# Antibody edits at a charged helix and loop surface of a DUF7848 protein

The site on this DUF7848 domain-containing protein from Streptomycetaceae poses a problem of mixed chemistry. A helix presents both carboxylates and arginines, beside a loop rich in glycine, proline and glutamate and a few exposed strands. An antibody Fv must accommodate both signs of charge and repay the cost of stripping water from polar groups.

Target sequence: MSTRAIYRHVVHTIRHAPEGGITYEAFCVTGGCGAESGPHPEQEAAQDWALRHTGRTGHDLFRRVFTDHAEVTRAE

Starting Fv: VH: EVQLQQSGGELAKPGASVKMSCKSSGYDSTGGLMHWAKQAAGAGLEWIGYINPSSGSTAYNAAFKGKATLAADKSSSTAYMAAAALTSEDSAVYYCARFLGPDEIYWGQGTTLTVSS VL: DVLMTQAPLTLPVSLGDQASISCRSSQALLSENGLRYLEWYLQKPGQSPALLIYKVSDRLSGVPDRFSGSGSGTDFTLKISRVEAEDLGVYYCFQRFNRTFTFGGGTKLEIK

This is the structural model for those sequences.
């Protein structure tokens, strides 16, 4: 007989935390460059930085990072 | 070099509305965001919100929802902030700003709003 | 919301003194880089805010090396090694991660 702890199945929800939205960043990955967009509240703004960076430098590859937070709420 | 030129000071009575402007120059018509901040006399800075002039997308500090309305006219490179139902608590200097990159941060000179009862 | 708390609110100094201003966030910001986009501004009377430090510790071009920023996690510091008259005014920290853009309450650097 297992000595299973009684864990009632409790429904949980996970959702995007409502404050703050998503933070968008871009990082130039051309060797030795190290440039970055900084944090932007819209993807278009981070991409605008990346496009301007390419125009100045010819560097054309970027790592994009999208950051949000989630809340887990117990339904019962 | 980006420059932000704000409209002149405003005098208003309680209950009135105002609309102030911020014109960008030295920055090509990219999709950079225009931010706004408030500074009451003797107080610190408060972020109001931003507008994306390309899409019209906005976001607001919850404290300013229903007080401030942001708009932009892409063809004139001008952003606007309107405030309604003014009270003496709305008296402040209002700034526009662009945060385009880590060291690419530009502020307007400020617009003073005085609401006198 | 992320609250930014500065101390002290008023910092009286004599010219040539060292000055130290703290900024603490109410939460650790969750990104690969943390609060690496924490900024320090100086606002002189009648002027708009002027950026001094970005990315926690990077001086804007033209800012003297007597200004230094440091910190990580929730705790950040601006130091001025020798205060000059041009350094007087109100200093603000600022964070803009996750659309929770907040300024600290300000620290007024003034002559004793």
């Amino acid at each position: 007989m297992s000595t299973r702890a009684i864990y009632r199945h409790v429904v949980h929800t996970i959702r995007h935390a409502p404050e703050g939205g998503i933070t968008y960043e871009a990082f130039c990955v051309t060797g030795g460059c190290g440039a970055e967009s900084g944090p932007h509240p819209e993807q278009e703004a981070a991409q605008d930085w990346a496009l301007r960076h390419t125009g100045r430098t010819g560097h054309d590859l970027f790592r994009r990072v999208f950051t949000d937070h989630a809340e887990v709420t117990r339904a019962e | 070099e980006v420059q932000l030129q704000q409209s002149g000071g405003e005098l208003a009575k309680p209950g009135a509305s105002v609309k102030m402007s911020c014109k960008s120059s030295g920055y090509d018509s990219t999709g950079g965001l225009m931010h706004w901040a408030k500074q009451a006399a003797g107080a610190g800075l408060e972020w109001i919100g931003y507008i994306n002039p390309s899409s019209g997308s906005t976001a607001y500090n919850a404290a300013f929802k229903g007080k401030a309305t942001l708009a932009a006219d892409k063809s004139s490179s001008t952003a606007y902030m309107a405030a309604a139902a003014l009270t003496s608590e709305d008296s402040a200097v209002y700034y526009c700003a662009r945060f385009l990159g880590p060291d690419e941060i530009y502020w307007g000179q400020g617009t003073t709003l005085t609401v006198s009862s | 919301d992320v609250l930014m708390t500065q101390a002290p609110l008023t910092l009286p100094v004599s010219l040539g003194d060292q000055a130290s201003i703290s900024c603490r966030s109410s939460q650790a910001l969750l990104s690969e880089n943390g609060l690496r986009y924490l900024e320090w501004y100086l606002q002189k009377p009648g002027q708009s805010p002027a950026l001094l430090i970005y990315k926690v510790s990077d001086r804007l071009s033209g800012v003297p090396d007597r200004f230094s920023g440091s910190g990580s996690g929730t705790d950040f510091t601006l130091k001025i090694s020798r205060v000059e008259a041009e350094d007087l005014g109100v200093y603000y920290c600022f964070q803009r991660f996750n659309r929770t853009f907040t300024f600290g309450g300000g620290t007024k650097l003034e002559i004793k």

Every effect reported here rests on a structure prediction model's score for the interface, so structures and outcomes alike are computed, not measured. Each design is compared with the template, the best design up to that point. Numbering is sequential along each chain rather than by an antibody scheme. Antibody residues are labelled heavy or light, and unlabelled residues belong to the target.

## CDR-H2 and the acidic patch

Heavy Asn52Tyr/Gly101Val is predicted to bind far worse than the starting Fv. In the template, heavy Asn52 hydrogen-bonds to Glu42 and Glu44, while heavy Gly101 grazes Ser37 and Trp49. The variant cannot be placed reliably. Both edits add bulk, so crowding is plausible at either position.

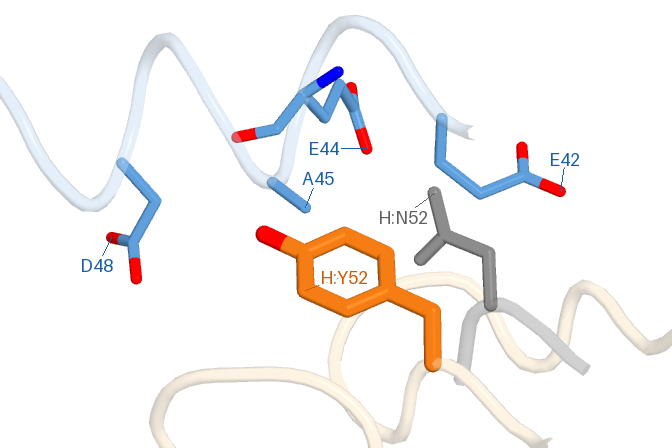
Heavy Asn52Tyr near target Glu42, Glu44 and Asp48, with the old side chain gray, the new one orange and target residues blue. Dashes in these pictures mark polar contacts in a single prediction; the text counts only contacts that most of the models share.

Heavy Asn52Val/Leu100Gly with light Arg36Tyr/Phe97Ile is inferior by the score. Heavy Val52 touches both glutamates without hydrogen-bonding to them, and heavy Gly100 loses the backbone bond to Arg52. Light Tyr36 gives up the salt bridge to Glu36, and light Ile97 retains little of the phenyl ring's contact with Thr23 and Thr67. A new salt bridge from heavy Arg98 to Asp48 apparently cannot offset these scattered losses.

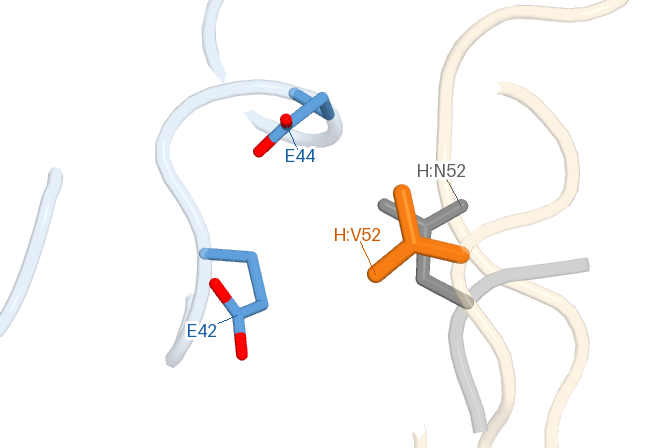
Heavy Asn52Val beside target Glu42 and Glu44.

Heavy Tyr50Phe with light Asn98Arg leaves the score essentially unchanged. Heavy Phe50 still lies against Pro41 and Glu42 but lacks the hydroxyl that bonded to Glu42. Light Arg98 keeps the contact with Gly20 and adds hydrogen bonds to His69 and the Thr23 backbone. Gains and losses may cancel, and the starting Fv remains the template.

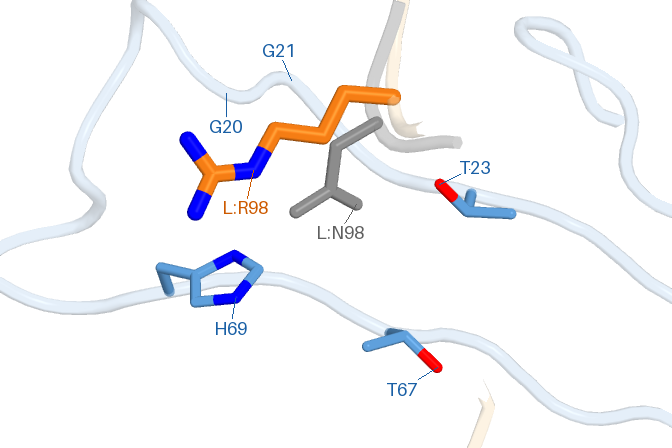
Light Asn98Arg among target Gly20, Thr23, Thr67 and His69.

## The third CDRs and the periphery

Heavy Pro102Tyr with light Arg99Asn is predicted to bind better. Heavy Pro102 rested against Glu36 and Ser37, whereas the tyrosine covers Glu36 and Gly38 and forms a backbone-to-backbone hydrogen bond with Glu36. Proline has no amide hydrogen, so replacing it may ease such pairing. Light Asn99 keeps the arginine's contact with Pro41, and its short amide adds hydrogen bonds to Thr23 and the backbones of Gly20 and Ile22. Either edit could account for the gain, and both enter the template.

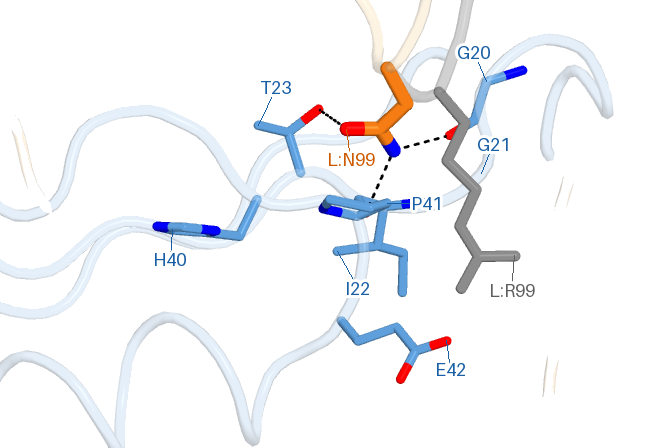
Light Arg99Asn near target Gly20, Ile22, Thr23 and Pro41.

Heavy Ser54Thr with light Leu35Ser is superior by the score. Neither position holds a steady contact with the target before or after the edit. Elsewhere, heavy Ser29 comes against Arg52 and light Arg36 loses a salt bridge to Glu25. The contacts do not explain the improvement, but both edits are carried forward.

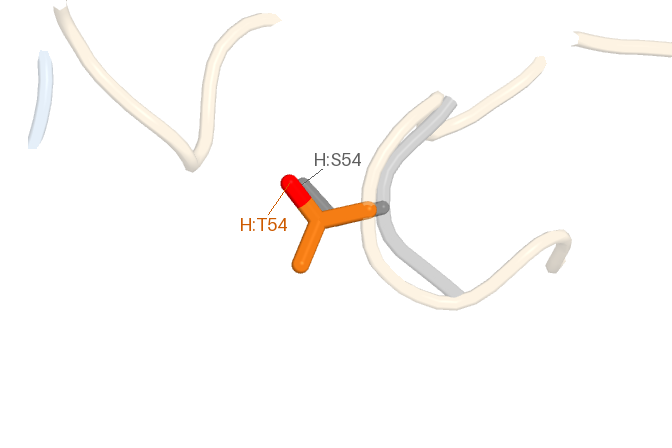
Heavy Ser54Thr, with no target residue close enough to be drawn.

Heavy Glu104Trp with light Asn99Trp is predicted to bind much worse. The edits remove the salt bridges from heavy Glu104 to Arg52 and Arg56, together with the amide through which light Asn99 bonds to Gly20, Ile22 and Thr23. No dependable complex emerges. A large, neutral indole is probably a poor substitute in at least one of these polar settings.

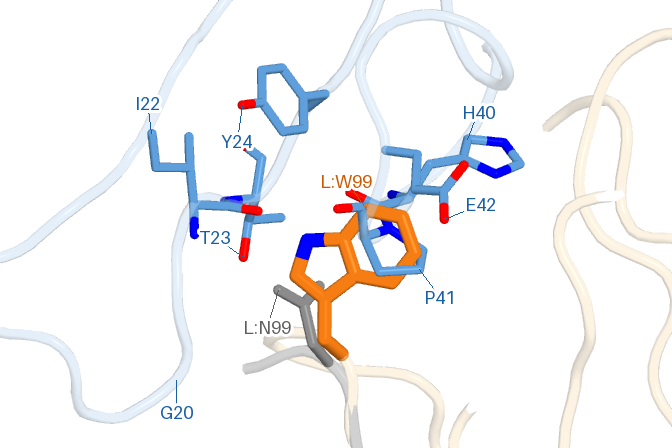
Light Asn99Trp laid onto the template's pose, near target Gly20, Ile22, Thr23 and Pro41.

## The helix face and adjoining loop

By the score, heavy Ser29Phe/Asp103Gln is far inferior. In the template, heavy Ser29 hydrogen-bonds to Asp48 and touches Arg52, while heavy Asp103 bonds to Trp49 and pairs with Arg56. Neither replacement keeps a steady contact, and the backbone bond from heavy Tyr102 to Glu36 also disappears. Phenylalanine lacks the hydroxyl and glutamine the charge, which suggests that this helix needs closely matched polar partners.

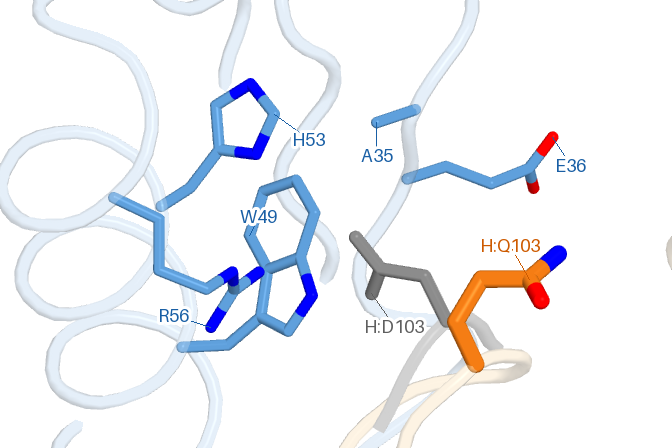
Heavy Asp103Gln near target Trp49, His53 and Arg56.

Heavy Tyr50His/Asn52Gly/Tyr102His with light Tyr37Ile is predicted to bind far worse. The template's tyrosines line the target loop, with heavy Tyr50 at Pro41, heavy Tyr102 at Glu36 and Gly38, and light Tyr37 at Pro39, where it also hydrogen-bonds to nearby Glu25. All shrink, and heavy Gly52 has no side chain to offer Glu42 or Glu44. The variant's placement is too uncertain to single out any loss.

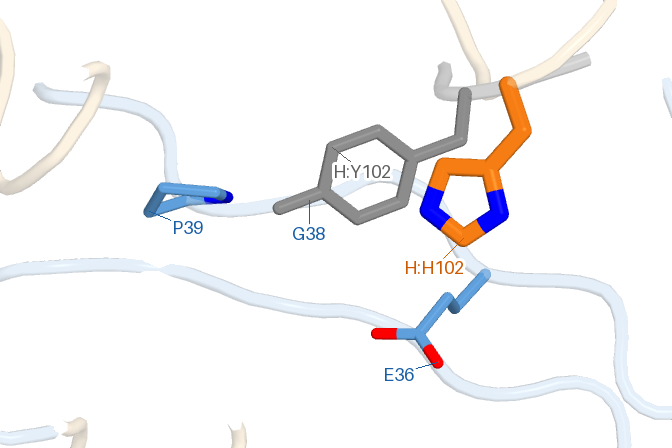
Heavy Tyr102His laid onto the template's pose, beside target Glu36, Gly38 and Pro39.

Heavy Tyr102Asn with light Phe101Tyr is inferior by the score. Heavy Asn102 still touches Gly38, but it no longer covers Glu36, and its backbone bond shifts to Ser37. Light Tyr101 only brushes Pro41, against which the phenylalanine sat firmly. Reduced coverage of the target loop is a likely cause, and a hydroxyl may be unwelcome beside the nonpolar proline ring.

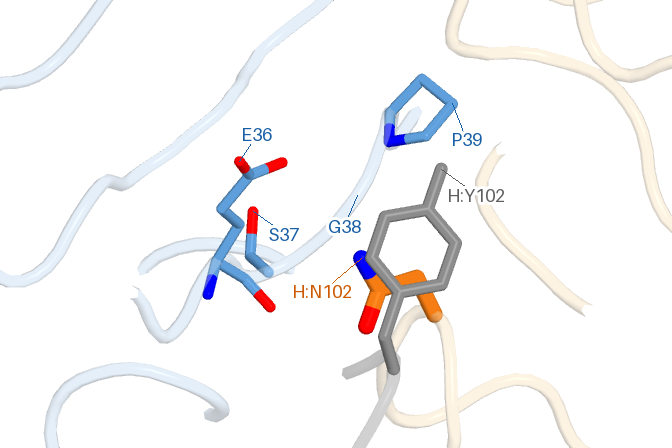
Heavy Tyr102Asn beside target Glu36, Ser37 and Gly38.

For heavy Asn52Lys/Asp103Ile, predicted binding is much worse. Heavy Lys52 might be expected to suit Glu42 and Glu44, the asparagine's former partners, but no credible complex forms to show such pairing. Heavy Ile103 can reproduce neither the hydrogen bond to Trp49 nor the salt bridge to Arg56. The result agrees with a need for that aspartate, though the lysine may contribute.

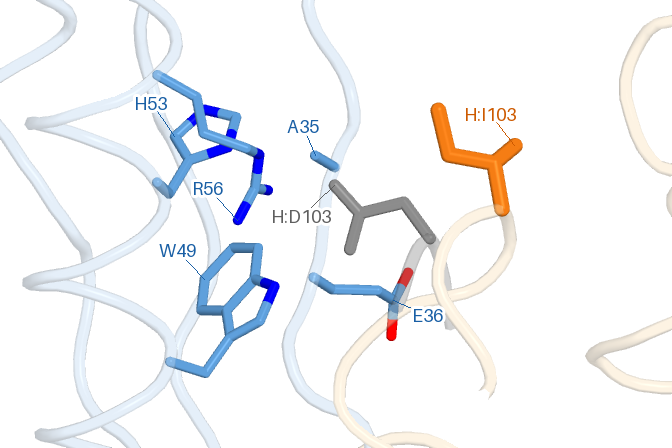
Heavy Asp103Ile laid onto the template's pose, near target Trp49, His53 and Arg56.

Heavy Tyr102Pro with light Asn98Thr is predicted to bind worse. The restored proline returns to Glu36 and Ser37 without the backbone bond, and neighbouring heavy Asp103 loses its bond to Trp49. Light Thr98 drops only faint contacts with Gly20 and Thr23. The heavy edit is therefore the likelier cause, although it is not tested alone.

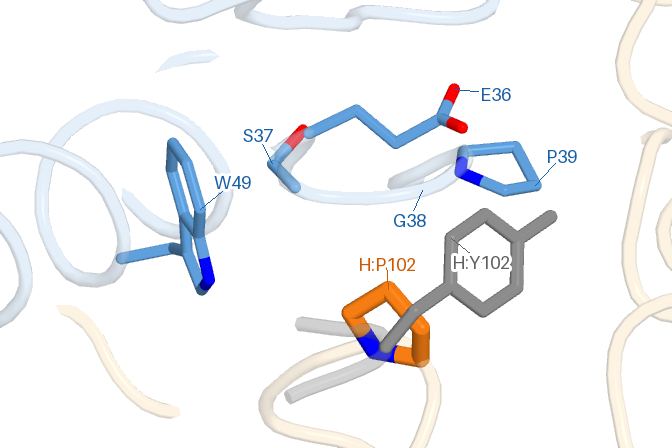
Heavy Tyr102Pro near target Glu36, Ser37, Gly38 and Trp49.

## CDR-H2 and the strand surface

Heavy Asn52Leu/Thr54Ser with light Asn33Ile/Leu60Phe is superior by the score. Heavy Leu52 exchanges hydrogen bonds for close contact with Glu42 and Glu44. The carboxylates still have partners, because the restored heavy Ser54 now bonds to Glu44 and heavy Tyr50 regains a bond to Glu42. Light Ile33 reaches Phe27 and Val65, where the asparagine made no steady contact, while light position 60 stays out of contact with either side chain.

Burial of this hydrophobic strand patch is a plausible source of the gain. The leucine's share is uncertain, since valine made similar contacts in an inferior design. All four edits pass into the template.

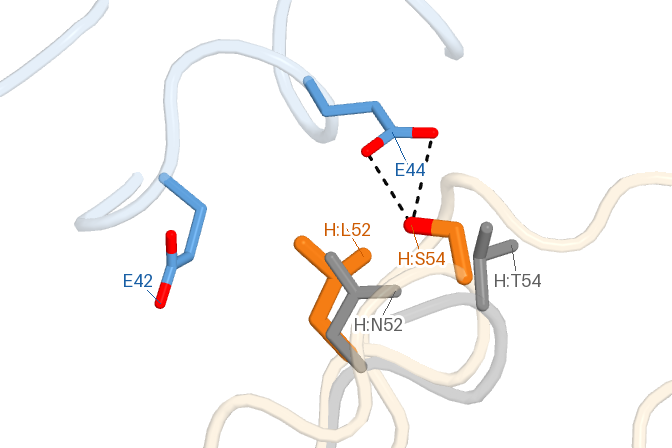
Heavy Asn52Leu/Thr54Ser beside target Glu42 and Glu44.

Light Ile33Asn/Asn99Arg is far inferior by the score. Light Asn33 leaves Phe27 and Val65 and touches His69 instead. Light Arg99 keeps Pro41 and gains a salt bridge to Glu42, but forfeits the bonds to Gly20, Ile22 and Thr23. This double reversion supports the pair of template residues without separating their contributions, and the new salt bridge evidently does not compensate.

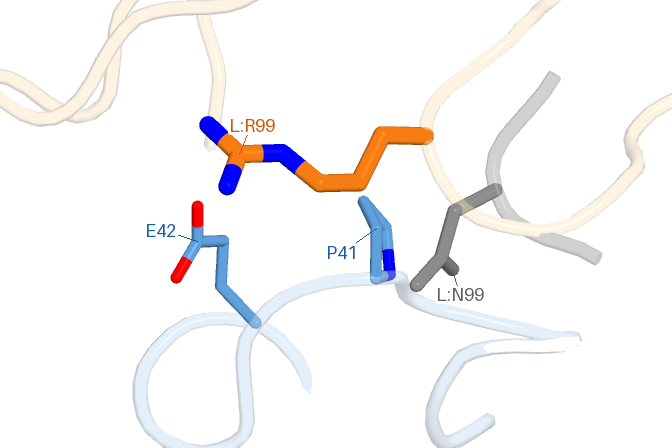
Light Asn99Arg near target Pro41 and Glu42, with the template laid onto the new pose.

## Heavy-chain loops along the helix

Heavy Gly101Asn/Tyr102Glu is predicted to bind far worse. Heavy Gly101 lies just against Glu36, Ser37 and Trp49, where there may be little room for a side chain. Heavy Glu102 would replace the ring covering Glu36 and Gly38 with a charge likely to repel Glu36. Both explanations are inferences from the template, as the variant has no trustworthy placement.

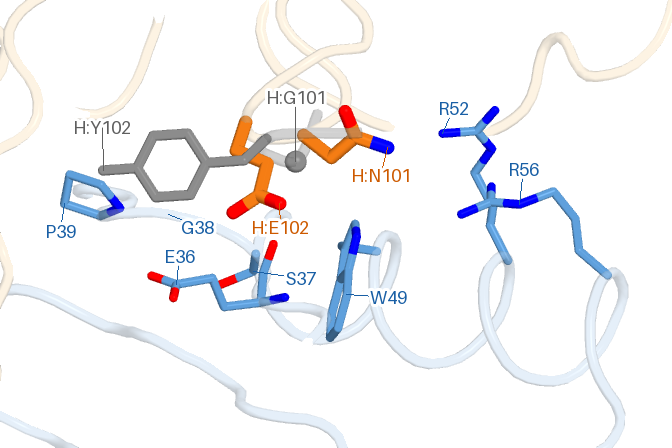
Heavy Gly101Asn/Tyr102Glu near target Glu36, Ser37, Gly38 and Trp49.

The score ranks heavy Leu33Thr/Leu52Asn as greatly inferior. Heavy Leu33 spans Pro41, Glu42 and Ala45, whereas the shorter, polar threonine holds none of them. Heavy Asn52 recovers its bonds to both glutamates, but heavy Tyr27 and Ser29 release Asp48, and heavy Tyr50 loses its bond to Glu42. Because earlier templates tolerate heavy Asn52, the loss of heavy Leu33 is the stronger suspect.

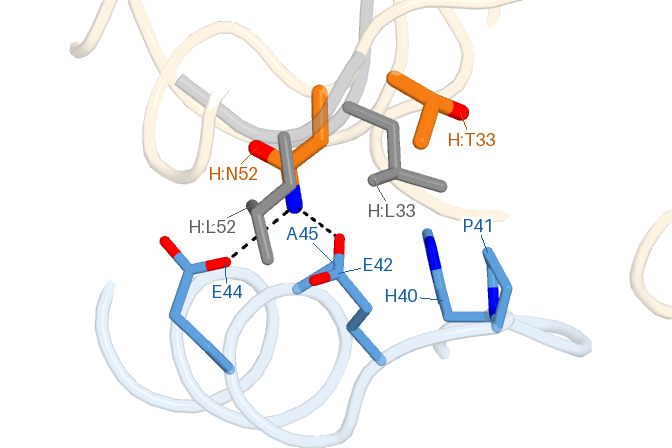
Heavy Leu33Thr/Leu52Asn around target Pro41, Glu42, Glu44 and Ala45.

Heavy Gly31Tyr/Leu100Glu is predicted to bind worse. Heavy Glu100 keeps the backbone bond to His40 and adds a salt bridge to Arg52. Heavy Tyr31 presses against Asp48, which the glycine only skimmed, and the hydrogen bonds from heavy Tyr27 and Ser29 to that aspartate vanish. The ring may displace these donors, at a cost the added charge pair does not repay.

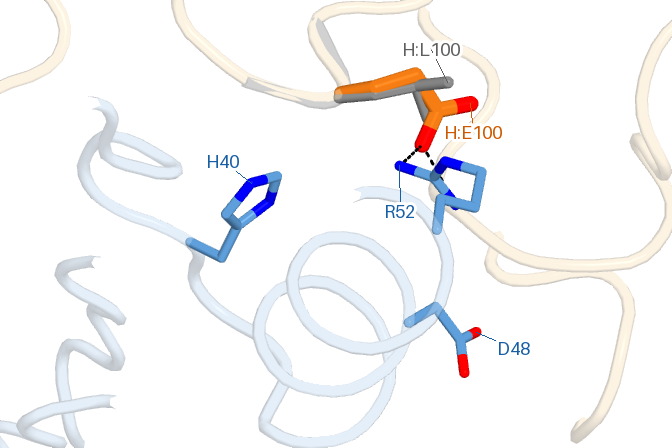
Heavy Leu100Glu near target His40, Asp48 and Arg52.

Heavy Gly32Asp/Ser57Arg/Tyr102Gly/Asp103Gly is far inferior by the score. Heavy Asp32 introduces a like charge near Asp48, and heavy Arg57 replaces a small hydrogen-bond partner of Glu42. The new glycines remove the side chains that engage Glu36, Gly38, Trp49 and Arg56, and may also loosen CDR-H3. With no reliable complex, these possible causes cannot be separated.

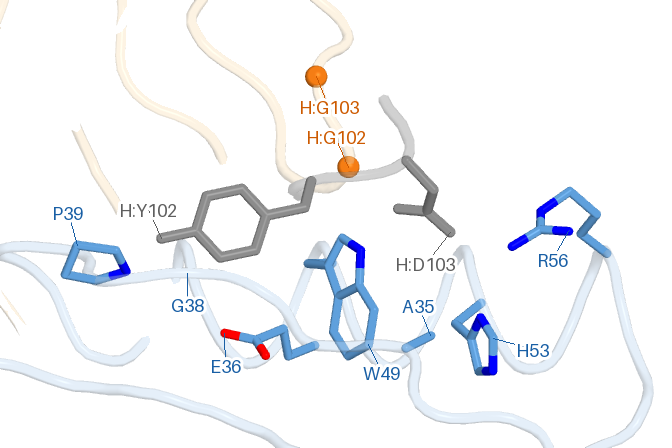
Heavy Tyr102Gly/Asp103Gly near target Glu36, Gly38, Trp49 and Arg56.

## The assembled interface

The best design overall carries heavy Asn52Leu/Pro102Tyr and light Asn33Ile/Leu35Ser/Leu60Phe/Arg99Asn, with heavy position 54 back at its original serine. It is predicted to bind far better than the starting Fv, and its interface is modelled with confidence.

Final Fv: VH: EVQLQQSGGELAKPGASVKMSCKSSGYDSTGGLMHWAKQAAGAGLEWIGYILPSSGSTAYNAAFKGKATLAADKSSSTAYMAAAALTSEDSAVYYCARFLGYDEIYWGQGTTLTVSS VL: DVLMTQAPLTLPVSLGDQASISCRSSQALLSEIGSRYLEWYLQKPGQSPALLIYKVSDRFSGVPDRFSGSGSGTDFTLKISRVEAEDLGVYYCFQRFNNTFTFGGGTKLEIK

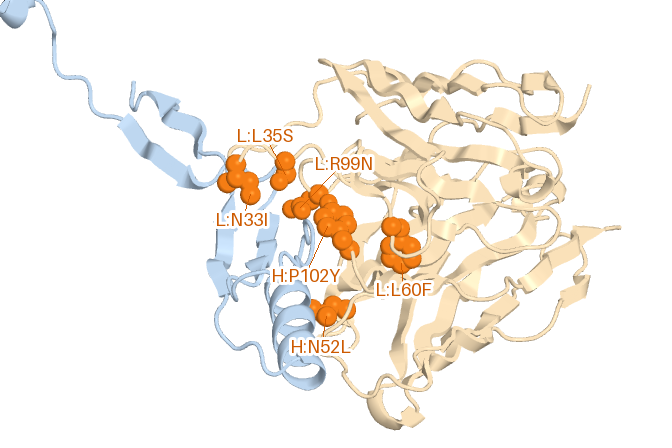
The final complex, with the target pale blue, the antibody pale orange and side chains that differ from the start as orange spheres.

Because every design combines edits, preferences at single positions remain inferences. Along the helix, the predictions favor acidic heavy Asp103 and Glu104 opposite Trp49, Arg52 and Arg56, and the hydroxyls of heavy Tyr27 and Ser29 at Asp48. Around Glu42 and Glu44, they favor heavy Leu52 flanked by the neutral donors heavy Tyr50, Ser54 and Ser57.

The target loop is best matched by nonpolar and aromatic surfaces, with heavy Leu33 and light Phe101 at Pro41, light Tyr37 at Pro39, and heavy Tyr102 across Glu36 and Gly38. Toward the strands, the predictions favor a short amide at light position 99 for Gly20, Ile22 and Thr23, and a hydrophobic side chain at light position 33 for Phe27 and Val65.

They weigh against enlarging heavy Gly31, Gly32 or Gly101, neutralizing the CDR-H3 carboxylates, shrinking heavy Leu33 or Tyr102, and adding a salt bridge at the expense of well-fitted hydrogen bonds.